# Designing a minibinder against a bacterial universal stress protein

The surface covered by the binder centred on a strand of the target, a bacterial universal stress protein, with helices on either side. Acidic side chains dotted the helices, while the strand offered backbone hydrogen bonds and aromatic rings.

Target sequence: MYKTILVPVDILEEDLTNKAIDSALKIARETGAKLHFLHVLPISSAIINAYALGYMEIKDKATIKAEHNLKVLVDSIDLPIDHISYSIAFGSPRDEITATANEIDADLIVIGSRRPNITTHLLGSNSSGVVRYAKTSVLVVR

Starting binder, 80 residues: MELLADPGGPVYLYLDDENGEVIIRFRTKGGRIQVYRFRPRDLYDPKVLRKILKLADPESAKIIRILLRKARKYLERKKQ

Structure prediction before any mutation:
Amino acid sequence: MYKTILVPVDILEEDLTNKAIDSALKIARETGAKLHFLHVLPISSAIINAYALGYMEIKDKATIKAEHNLKVLVDSIDLPIDHISYSIAFGSPRDEITATANEIDADLIVIGSRRPNITTHLLGSNSSGVVRYAKTSVLVVR
Amino acid sequence: MELLADPGGPVYLYLDDENGEVIIRFRTKGGRIQVYRFRPRDLYDPKVLRKILKLADPESAKIIRILLRKARKYLERKKQ
Repeated sequence: MYKTILVPVDILEEDLTNKAIDSALKIARETGAKLHFLHVLPISSAIINAYALGYMEIKDKATIKAEHNLKVLVDSIDLPIDHISYSIAFGSPRDEITATANEIDADLIVIGSRRPNITTHLLGSNSSGVVRYAKTSVLVVR
Repeated sequence: MELLADPGGPVYLYLDDENGEVIIRFRTKGGRIQVYRFRPRDLYDPKVLRKILKLADPESAKIIRILLRKARKYLERKKQ
């Protein structure tokens, strides 16, 4: 049924457990679906313009940390290496999650529920916005 | 083990033939940083190239084509 699962993650958060990742892994193992992990950085228009013109430095601390943490996550997952991918987007979580799903032809988005933490964009109002505007199935993991 | 990259740019290819891993990082048309991982032999699969080029912005696509040619030449020399 599912071929490509998009899993938005807050990879800079120190939460110990992520039920959305665990649920996506179970589905991928059972169906053979590929997983794509996405982290969305909130970024100013000045930085977005520099990035669009190709001037964005790899040295931005948040981007470097997100890329590192995403690689650590995907290295820990026991799936074929060509079945896991990841990306970093810049903008609002709702818009970038739905745009990424369209860009990679995802057919399922697995997203976690809101928790009180330092990052609220992926869980509360962002998850309801993803459900409303996504053209794919959305699994909200509580 | 060989890093085939434009240092400091948004595009690189990392080839570790001994560990069976290829990492390709590029900027998408949507402005995202995309990372894919492949087996070295997947670099010869035209479906893999089409998948990457469908997403890559035009500048990344030009660099990726160059890096893929270099990676394939490296793999062919290692077979000899």

All structures and changes in binding described here were computed, and none was measured. Each round made swaps in the best binder so far, the incumbent, and was judged against it. Swapped residues always belong to the binder, and their contact partners to the target.

## The pairing strand and its neighbours

Round 1 tried Ile33Val + Arg39Gln. Ile33, in the binder's fourth strand, paired its backbone with the target's Ile88 and rested against Phe90; Arg39, in a loop, grazed Ile81 and Asp82. Predicted affinity decreased. The variant could not be placed reliably, so less cover for Phe90 is only a possible explanation.

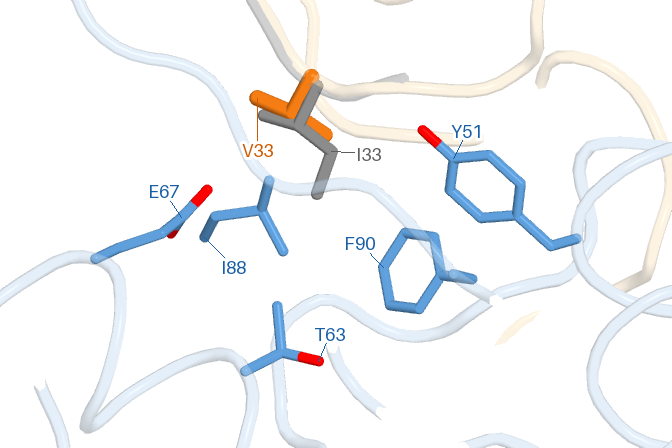
Ile33Val, overlaid on the earlier pose near the target's Ile88 and Phe90, with the old side chain gray, the new one orange and target residues blue. Each close-up shows one of several predicted models, with close polar atoms joined by dashes; the text counts only contacts that most of the models share.

Round 2 combined Gly31Arg + Arg37Lys on the same strand. The backbone of Gly31 hydrogen-bonded to the target's Tyr51, while Arg37 formed a salt bridge with Asp75 and lay against Ile81. The result was a poorer predicted binder, with an uncertain pose. Arginine may have crowded the glycine's place, or lysine may have been a poor substitute for the broad guanidinium group.

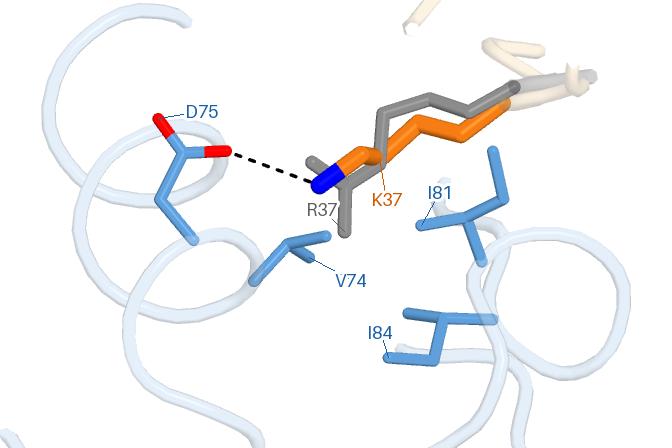
Arg37Lys beside the target's Val74, Asp75 and Ile81.

In round 3, Arg27Gln + Leu55Phe altered a third-strand contact with the target's Tyr51 and a second-helix contact with Glu103. Predicted affinity was essentially unchanged, and the incumbent stayed. Phe55 additionally reached Ile104, but Gln27 only brushed Tyr51 and Met56. Elsewhere the binder gained contacts with the target's Lys71 and lost its Arg32 salt bridge to Glu96, so gains and losses perhaps cancelled.

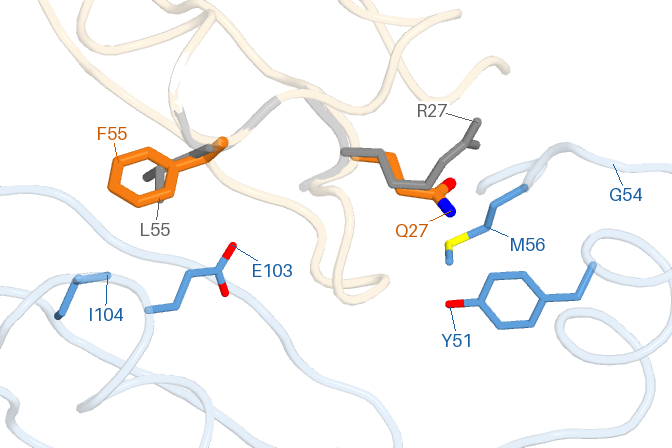
Leu55Phe and Arg27Gln with the target's Tyr51, Met56, Glu103 and Ile104.

Round 4 brought Arg32Tyr + Asp42His. Arg32, on the pairing strand, bridged to the target's Glu96 and Glu103, hydrogen-bonded to Thr100 and lay over Ala89 and Ala99. Asp42, in the first helix, sat near the like-charged Asp82. The pair gave a predicted loss, and no dependable pose emerged. A rigid ring may have fitted position 32 poorly, though His42 could equally have been responsible.

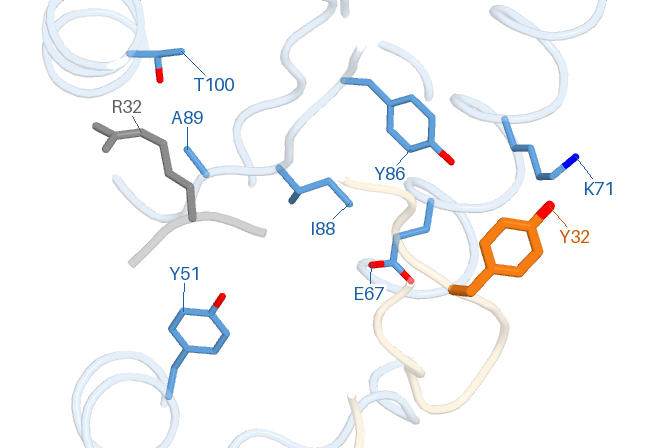
Arg32Tyr, superimposed on the earlier pose, with the target's Ile88, Ala89 and Thr100.

## The binder's second helix

Round 5 tested Leu49Ile + Lys54Arg. Leu49 had no persistent target contact, and Lys54 just reached Asp105. Predicted affinity increased, and both swaps were carried forward. Arg54 formed a salt bridge with Asp105, Ile49 stayed off the interface, and the binder's Arg37 settled against Val74. Arginine's longer reach is a plausible reason, although it was not tested alone.

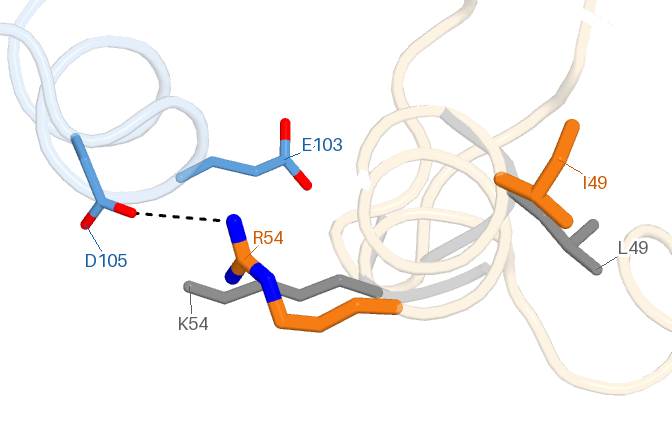
Lys54Arg and Leu49Ile with the target's Glu103 and Asp105.

## Along the paired strands

Round 6 made Gln34Phe + Asp42Gln. Gln34 lay against the target's His36 and Ser87 and hydrogen-bonded to Glu103; Asp42 still faced Asp82. This was a better predicted binder and became the incumbent. Phe34 gave up the hydrogen bond but extended the packing to Ile104, while Gln42 touched and hydrogen-bonded to Asp82. Burying nonpolar surface and relieving charge repulsion could both have helped.

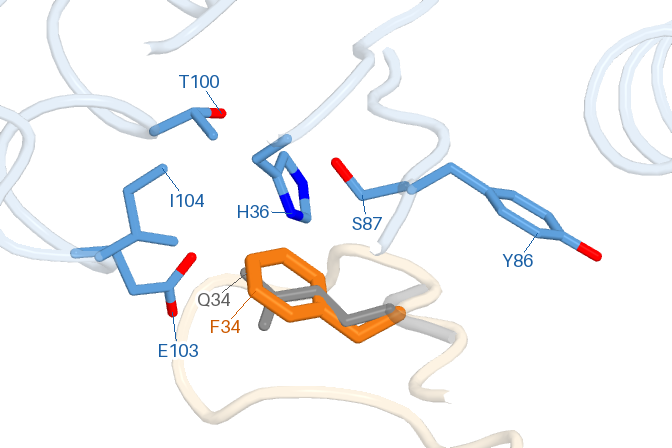
Gln34Phe among the target's His36, Ser87, Glu103 and Ile104.

Round 7 introduced Arg32Leu + Arg37Lys + Phe38Asn. The arginines held salt bridges at opposite ends of the strand, Arg32 to the target's Glu96 and Glu103 and Arg37 to Asp75, while Phe38 skimmed Ile81 and Asp82. Predicted affinity fell sharply. With the placement unresolved, no swap could be singled out, though Lys37 had also featured in the predicted loss of round 2.

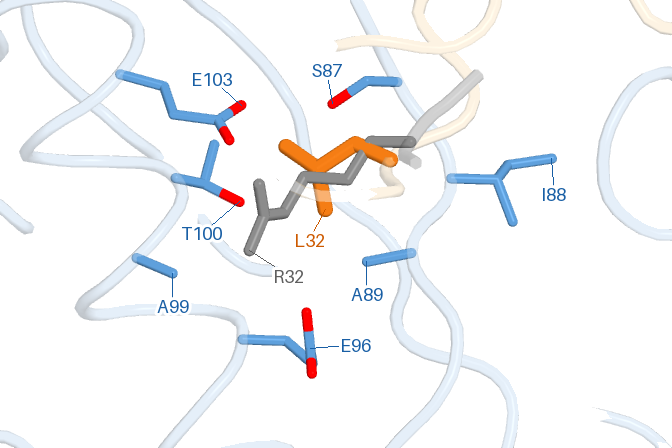
Arg32Leu near the target's Ala89, Glu96, Thr100 and Glu103.

Round 8 applied Gly30His + Phe34Gln + Gln42Asn. Gly30, in the loop before the strand, made a backbone hydrogen bond to the target's Glu103; Phe34 covered His36, Ser87 and Ile104; Gln42 bonded to Asp82. A large predicted loss followed, without a trustworthy pose. Removing the ring and shortening the amide may have undone the gains of round 6, and histidine's part was unclear.

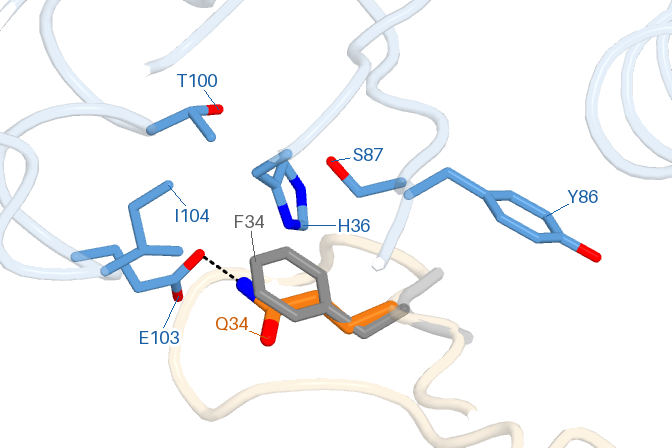
Phe34Gln with the target's His36, Ser87 and Ile104.

In round 9, Ile33Thr + Phe34Leu changed neighbours that touched the target's Phe90 and its His36, Ser87 and Ile104 patch, respectively. The swaps were predicted to diminish binding greatly, and the pose became doubtful. Both side chains shrank and one turned polar, which probably weakened packing on either face of the strand.

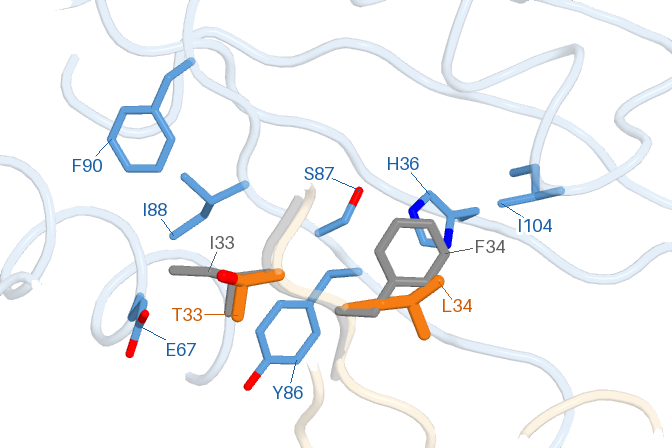
Phe34Leu and Ile33Thr with the target's His36, Ile88, Phe90 and Ile104.

Round 10 paired Val35Ser + Arg39Asn. Val35 met the target's Tyr86 through both backbone hydrogen bonding and side-chain packing, and Arg39 now leaned on Ile81. The variant was a far poorer predicted binder, with no settled position. Serine favors strands less than valine and offers a ring little nonpolar surface, which may account for part of the drop.

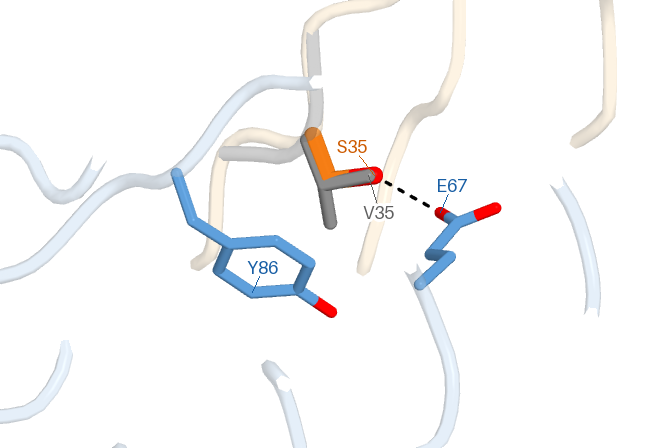
Val35Ser beside the target's Glu67 and Tyr86.

Round 11 tried Ile33Gln + Arg37Trp, replacing the residue against the target's Phe90 and the one bridging to Asp75. Predicted affinity decreased steeply. The modelled arrangement was unreliable, but the chemistry suggests two mismatches: a polar amide at a nonpolar contact, and a neutral ring facing an acid.

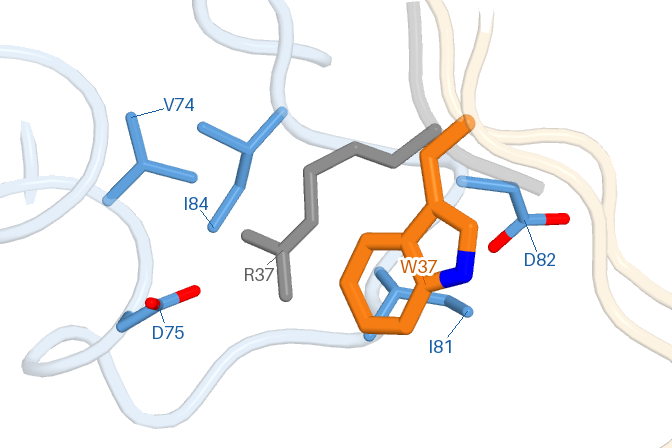
Arg37Trp, laid onto the earlier pose, near the target's Val74, Asp75 and Ile81.

Round 12 used Arg27Met + Arg37Trp. Arg27 was then hydrogen-bonded to the backbone of the target's Met56, and Arg37 engaged Asp75 and Ile81. The predicted loss was large. Trp37 packed against Val74 and Ile81 with no salt bridge, Met27 merely grazed Lys59, and the binder's Gln42 lost its hydrogen bond to Asp82. The new packing apparently could not replace these polar contacts.

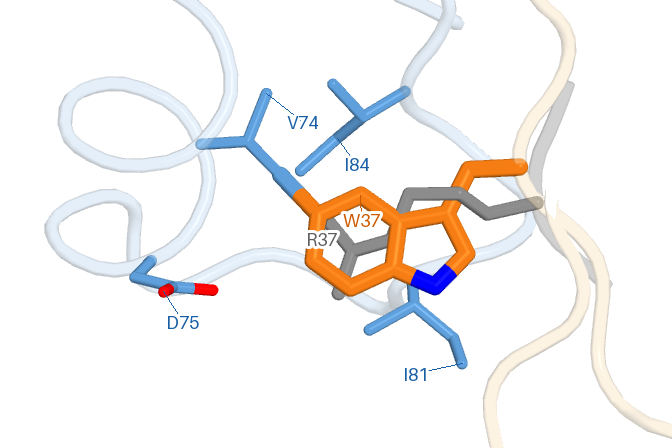
Arg37Trp with the target's Val74, Asp75 and Ile81.

Round 13 combined Arg32Ser + Ile63Phe. Arg32 still reached the target's Ala89, Glu96, Ala99, Thr100 and Glu103, whereas Ile63, in the third helix, had no lasting contact. Predicted affinity increased greatly, and this design took over as incumbent. Ser32 touched only Ala89, Phe63 remained off the interface, and the binder's Thr28 let go of Glu103. The contacts do not explain the gain. A small residue may have eased the strand's fit, or Phe63 may have steadied the binder's fold.

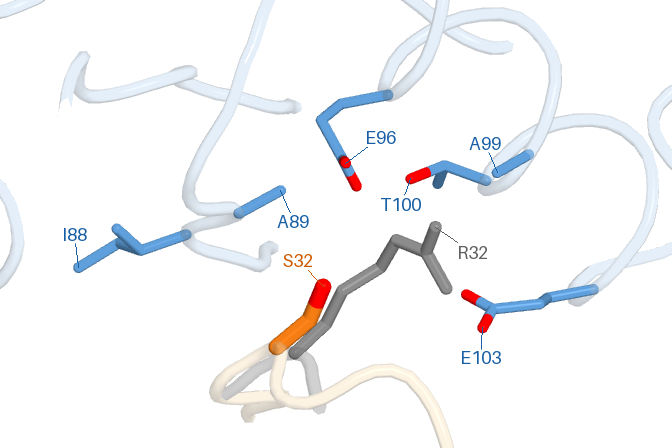
Arg32Ser with the target's Ala89, Glu96, Thr100 and Glu103.

Round 14 made Ile33Asn + Tyr36His. Ile33 sat at the target's Ile88 and Phe90, and the binder's Tyr36 rested on Ser85. The outcome was a much poorer predicted binder whose placement was unclear. Valine, threonine, glutamine and now asparagine at position 33 had all accompanied predicted losses, suggesting that isoleucine's nonpolar bulk mattered, though each came with another swap.

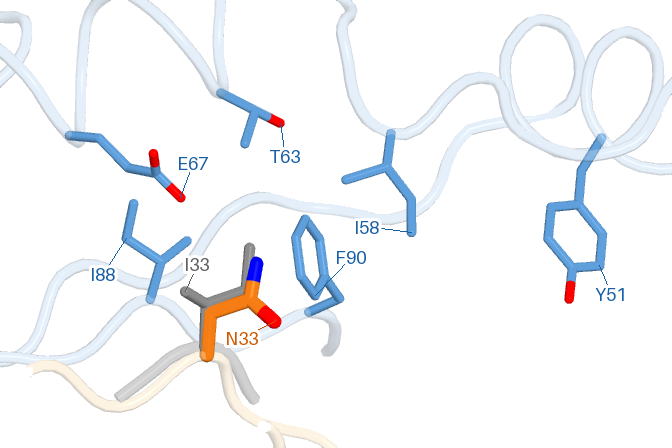
Ile33Asn near the target's Glu67, Ile88 and Phe90.

## The two ends of the pairing strand

Round 15 tested Gly30Ala + Arg37Phe. Gly30 by now scarcely met the target's Glu103, and Arg37 combined its Asp75 salt bridge with packing on Val74 and Ile81. Predicted affinity decreased. Ala30 remained marginal, while Phe37 spread across Lys71, Val74, Ile81, Ser85 and Tyr86. As with tryptophan, ring packing seemed a poor exchange for arginine's polar head.

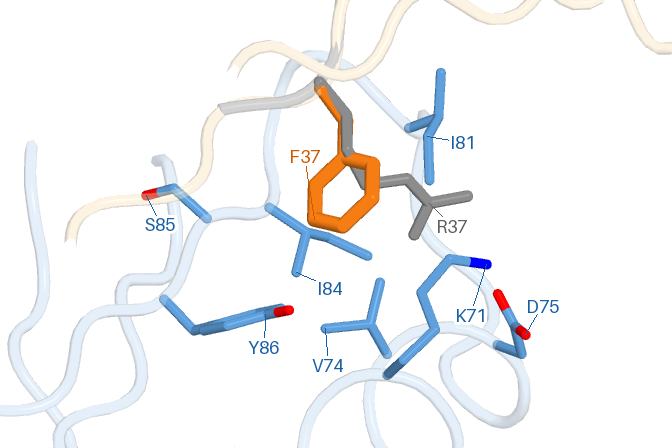
Arg37Phe among the target's Lys71, Val74, Asp75, Ile81 and Tyr86.

In round 16, Ser32Asp + Arg39Gln changed the residues touching the target's Ala89 and Ile81. They were predicted to diminish binding severely, and the complex could not be modelled with confidence. Aspartate near Glu96 and Glu103 would be expected to meet repulsion, and Gln39 removed a positive charge near Asp82.

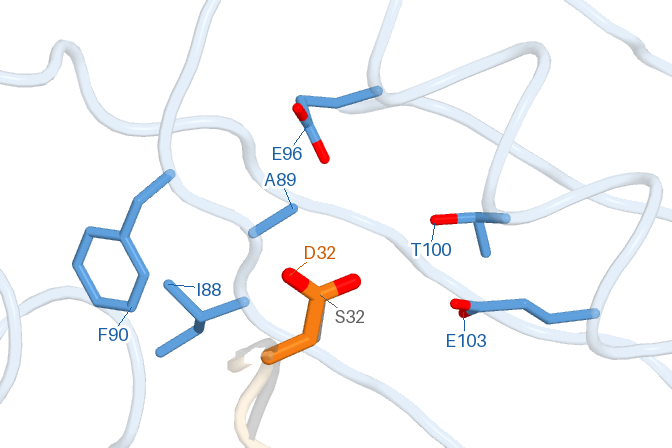
Ser32Asp with the target's Ala89, Glu96 and Glu103.

Round 17 introduced Gly30Arg + Phe38Leu + Leu67Tyr. Gly30 was in faint contact with the target's Glu103, as was Phe38 with Ile81 and Asp82; the binder's Leu67, in the third helix, had no steady partner. The trio gave a predicted gain and was kept. Arg30 bridged to Glu96 and Glu103, hydrogen-bonded to Thr100 and lay on Ala99, taking over much of Arg32's former role. Leu38 stayed peripheral and Tyr67 made no regular contact, while the binder's Arg37 bonded to the Val74 backbone and Arg39 reached Asp82. Arg30, with a reach and charge that alanine and histidine could not match, was the likeliest contributor.

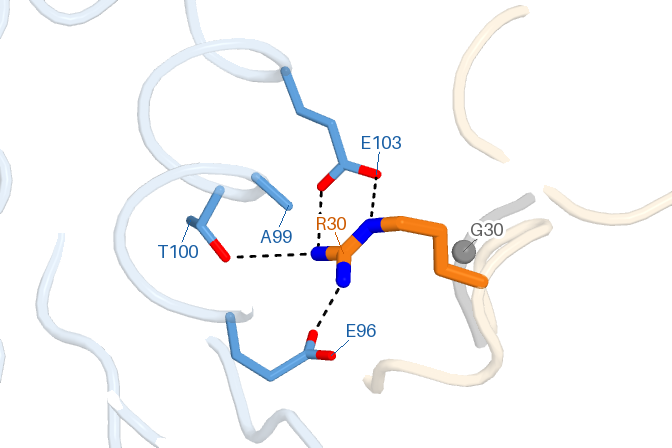
Gly30Arg with the target's Glu96, Ala99, Thr100 and Glu103.

## The binder's second strand

Round 18 applied Leu13Ala + Leu15Val, neither position being in steady contact with the target. The variant was a poorer predicted binder. The new residues also stayed away, and the binder's Arg39 even gained a salt bridge to Asp82, so the contacts offer no explanation. Smaller side chains may have loosened the binder's own packing.

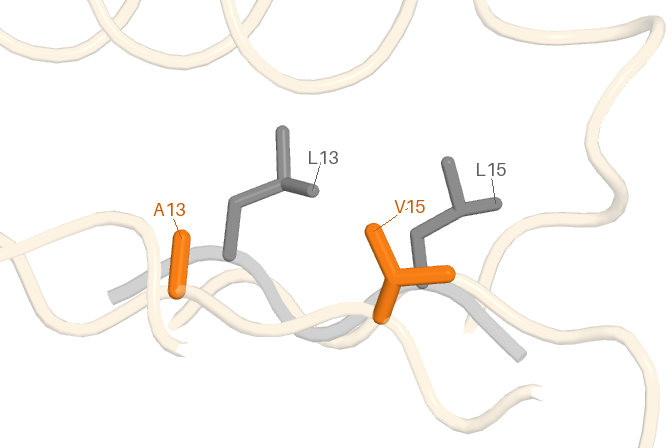
Leu13Ala and Leu15Val, with no target residue near enough to be drawn.

## What the target wants from a binder

The best design came from round 17 and also carried the swaps of rounds 5, 6 and 13. It was a far better predicted binder than the start, with a confidently modelled interface.

Its sequence: MELLADPGGPVYLYLDDENGEVIIRFRTKRGSIFVYRLRPRQLYDPKVIRKILRLADPESAKFIRIYLRKARKYLERKKQ

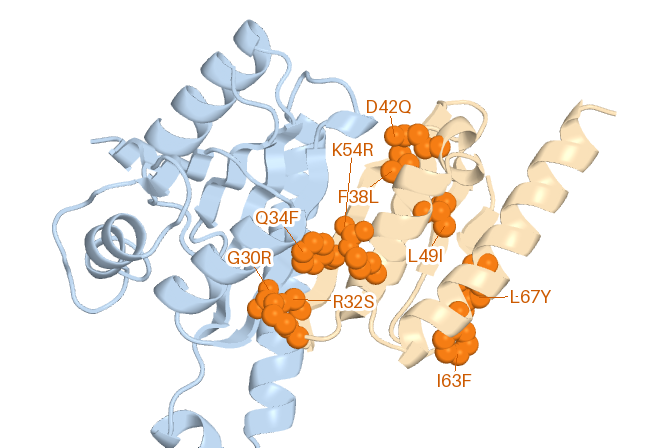
The whole final complex, with the target pale blue, the binder pale orange and side chains that differ from the start as orange spheres.

The predictions favor a binder strand that pairs with the target's Tyr86 and Ile88 and carries nonpolar side chains: Ile33 against Phe90, Val35 against Tyr86, and an aromatic Phe34 over His36, Ser87 and Ile104. The binder's Tyr36 on Ser85, Leu55 on Glu103 and Arg25 bridging to Glu67 complete this central patch.

At the strand's ends they favor arginine. The binder's Arg30 served the target's Glu96, Thr100 and Glu103, with a small, neutral Ser32 nearby. Arg37 and Arg39 covered the region of Val74, Ile81 and Asp82, beside a neutral Gln42. The earlier salt bridges from Arg37 to Asp75 and Arg54 to Asp105 were not seen in the final interface, so neither should be treated as essential.

The predictions argue against smaller or polar residues at binder positions 33 to 35, lysine or rings at 37, acids facing the target's acids, and trimming the binder's second-strand leucines. Because the swaps always came in groups, these preferences remain inferences, best supported where different combinations pointed the same way.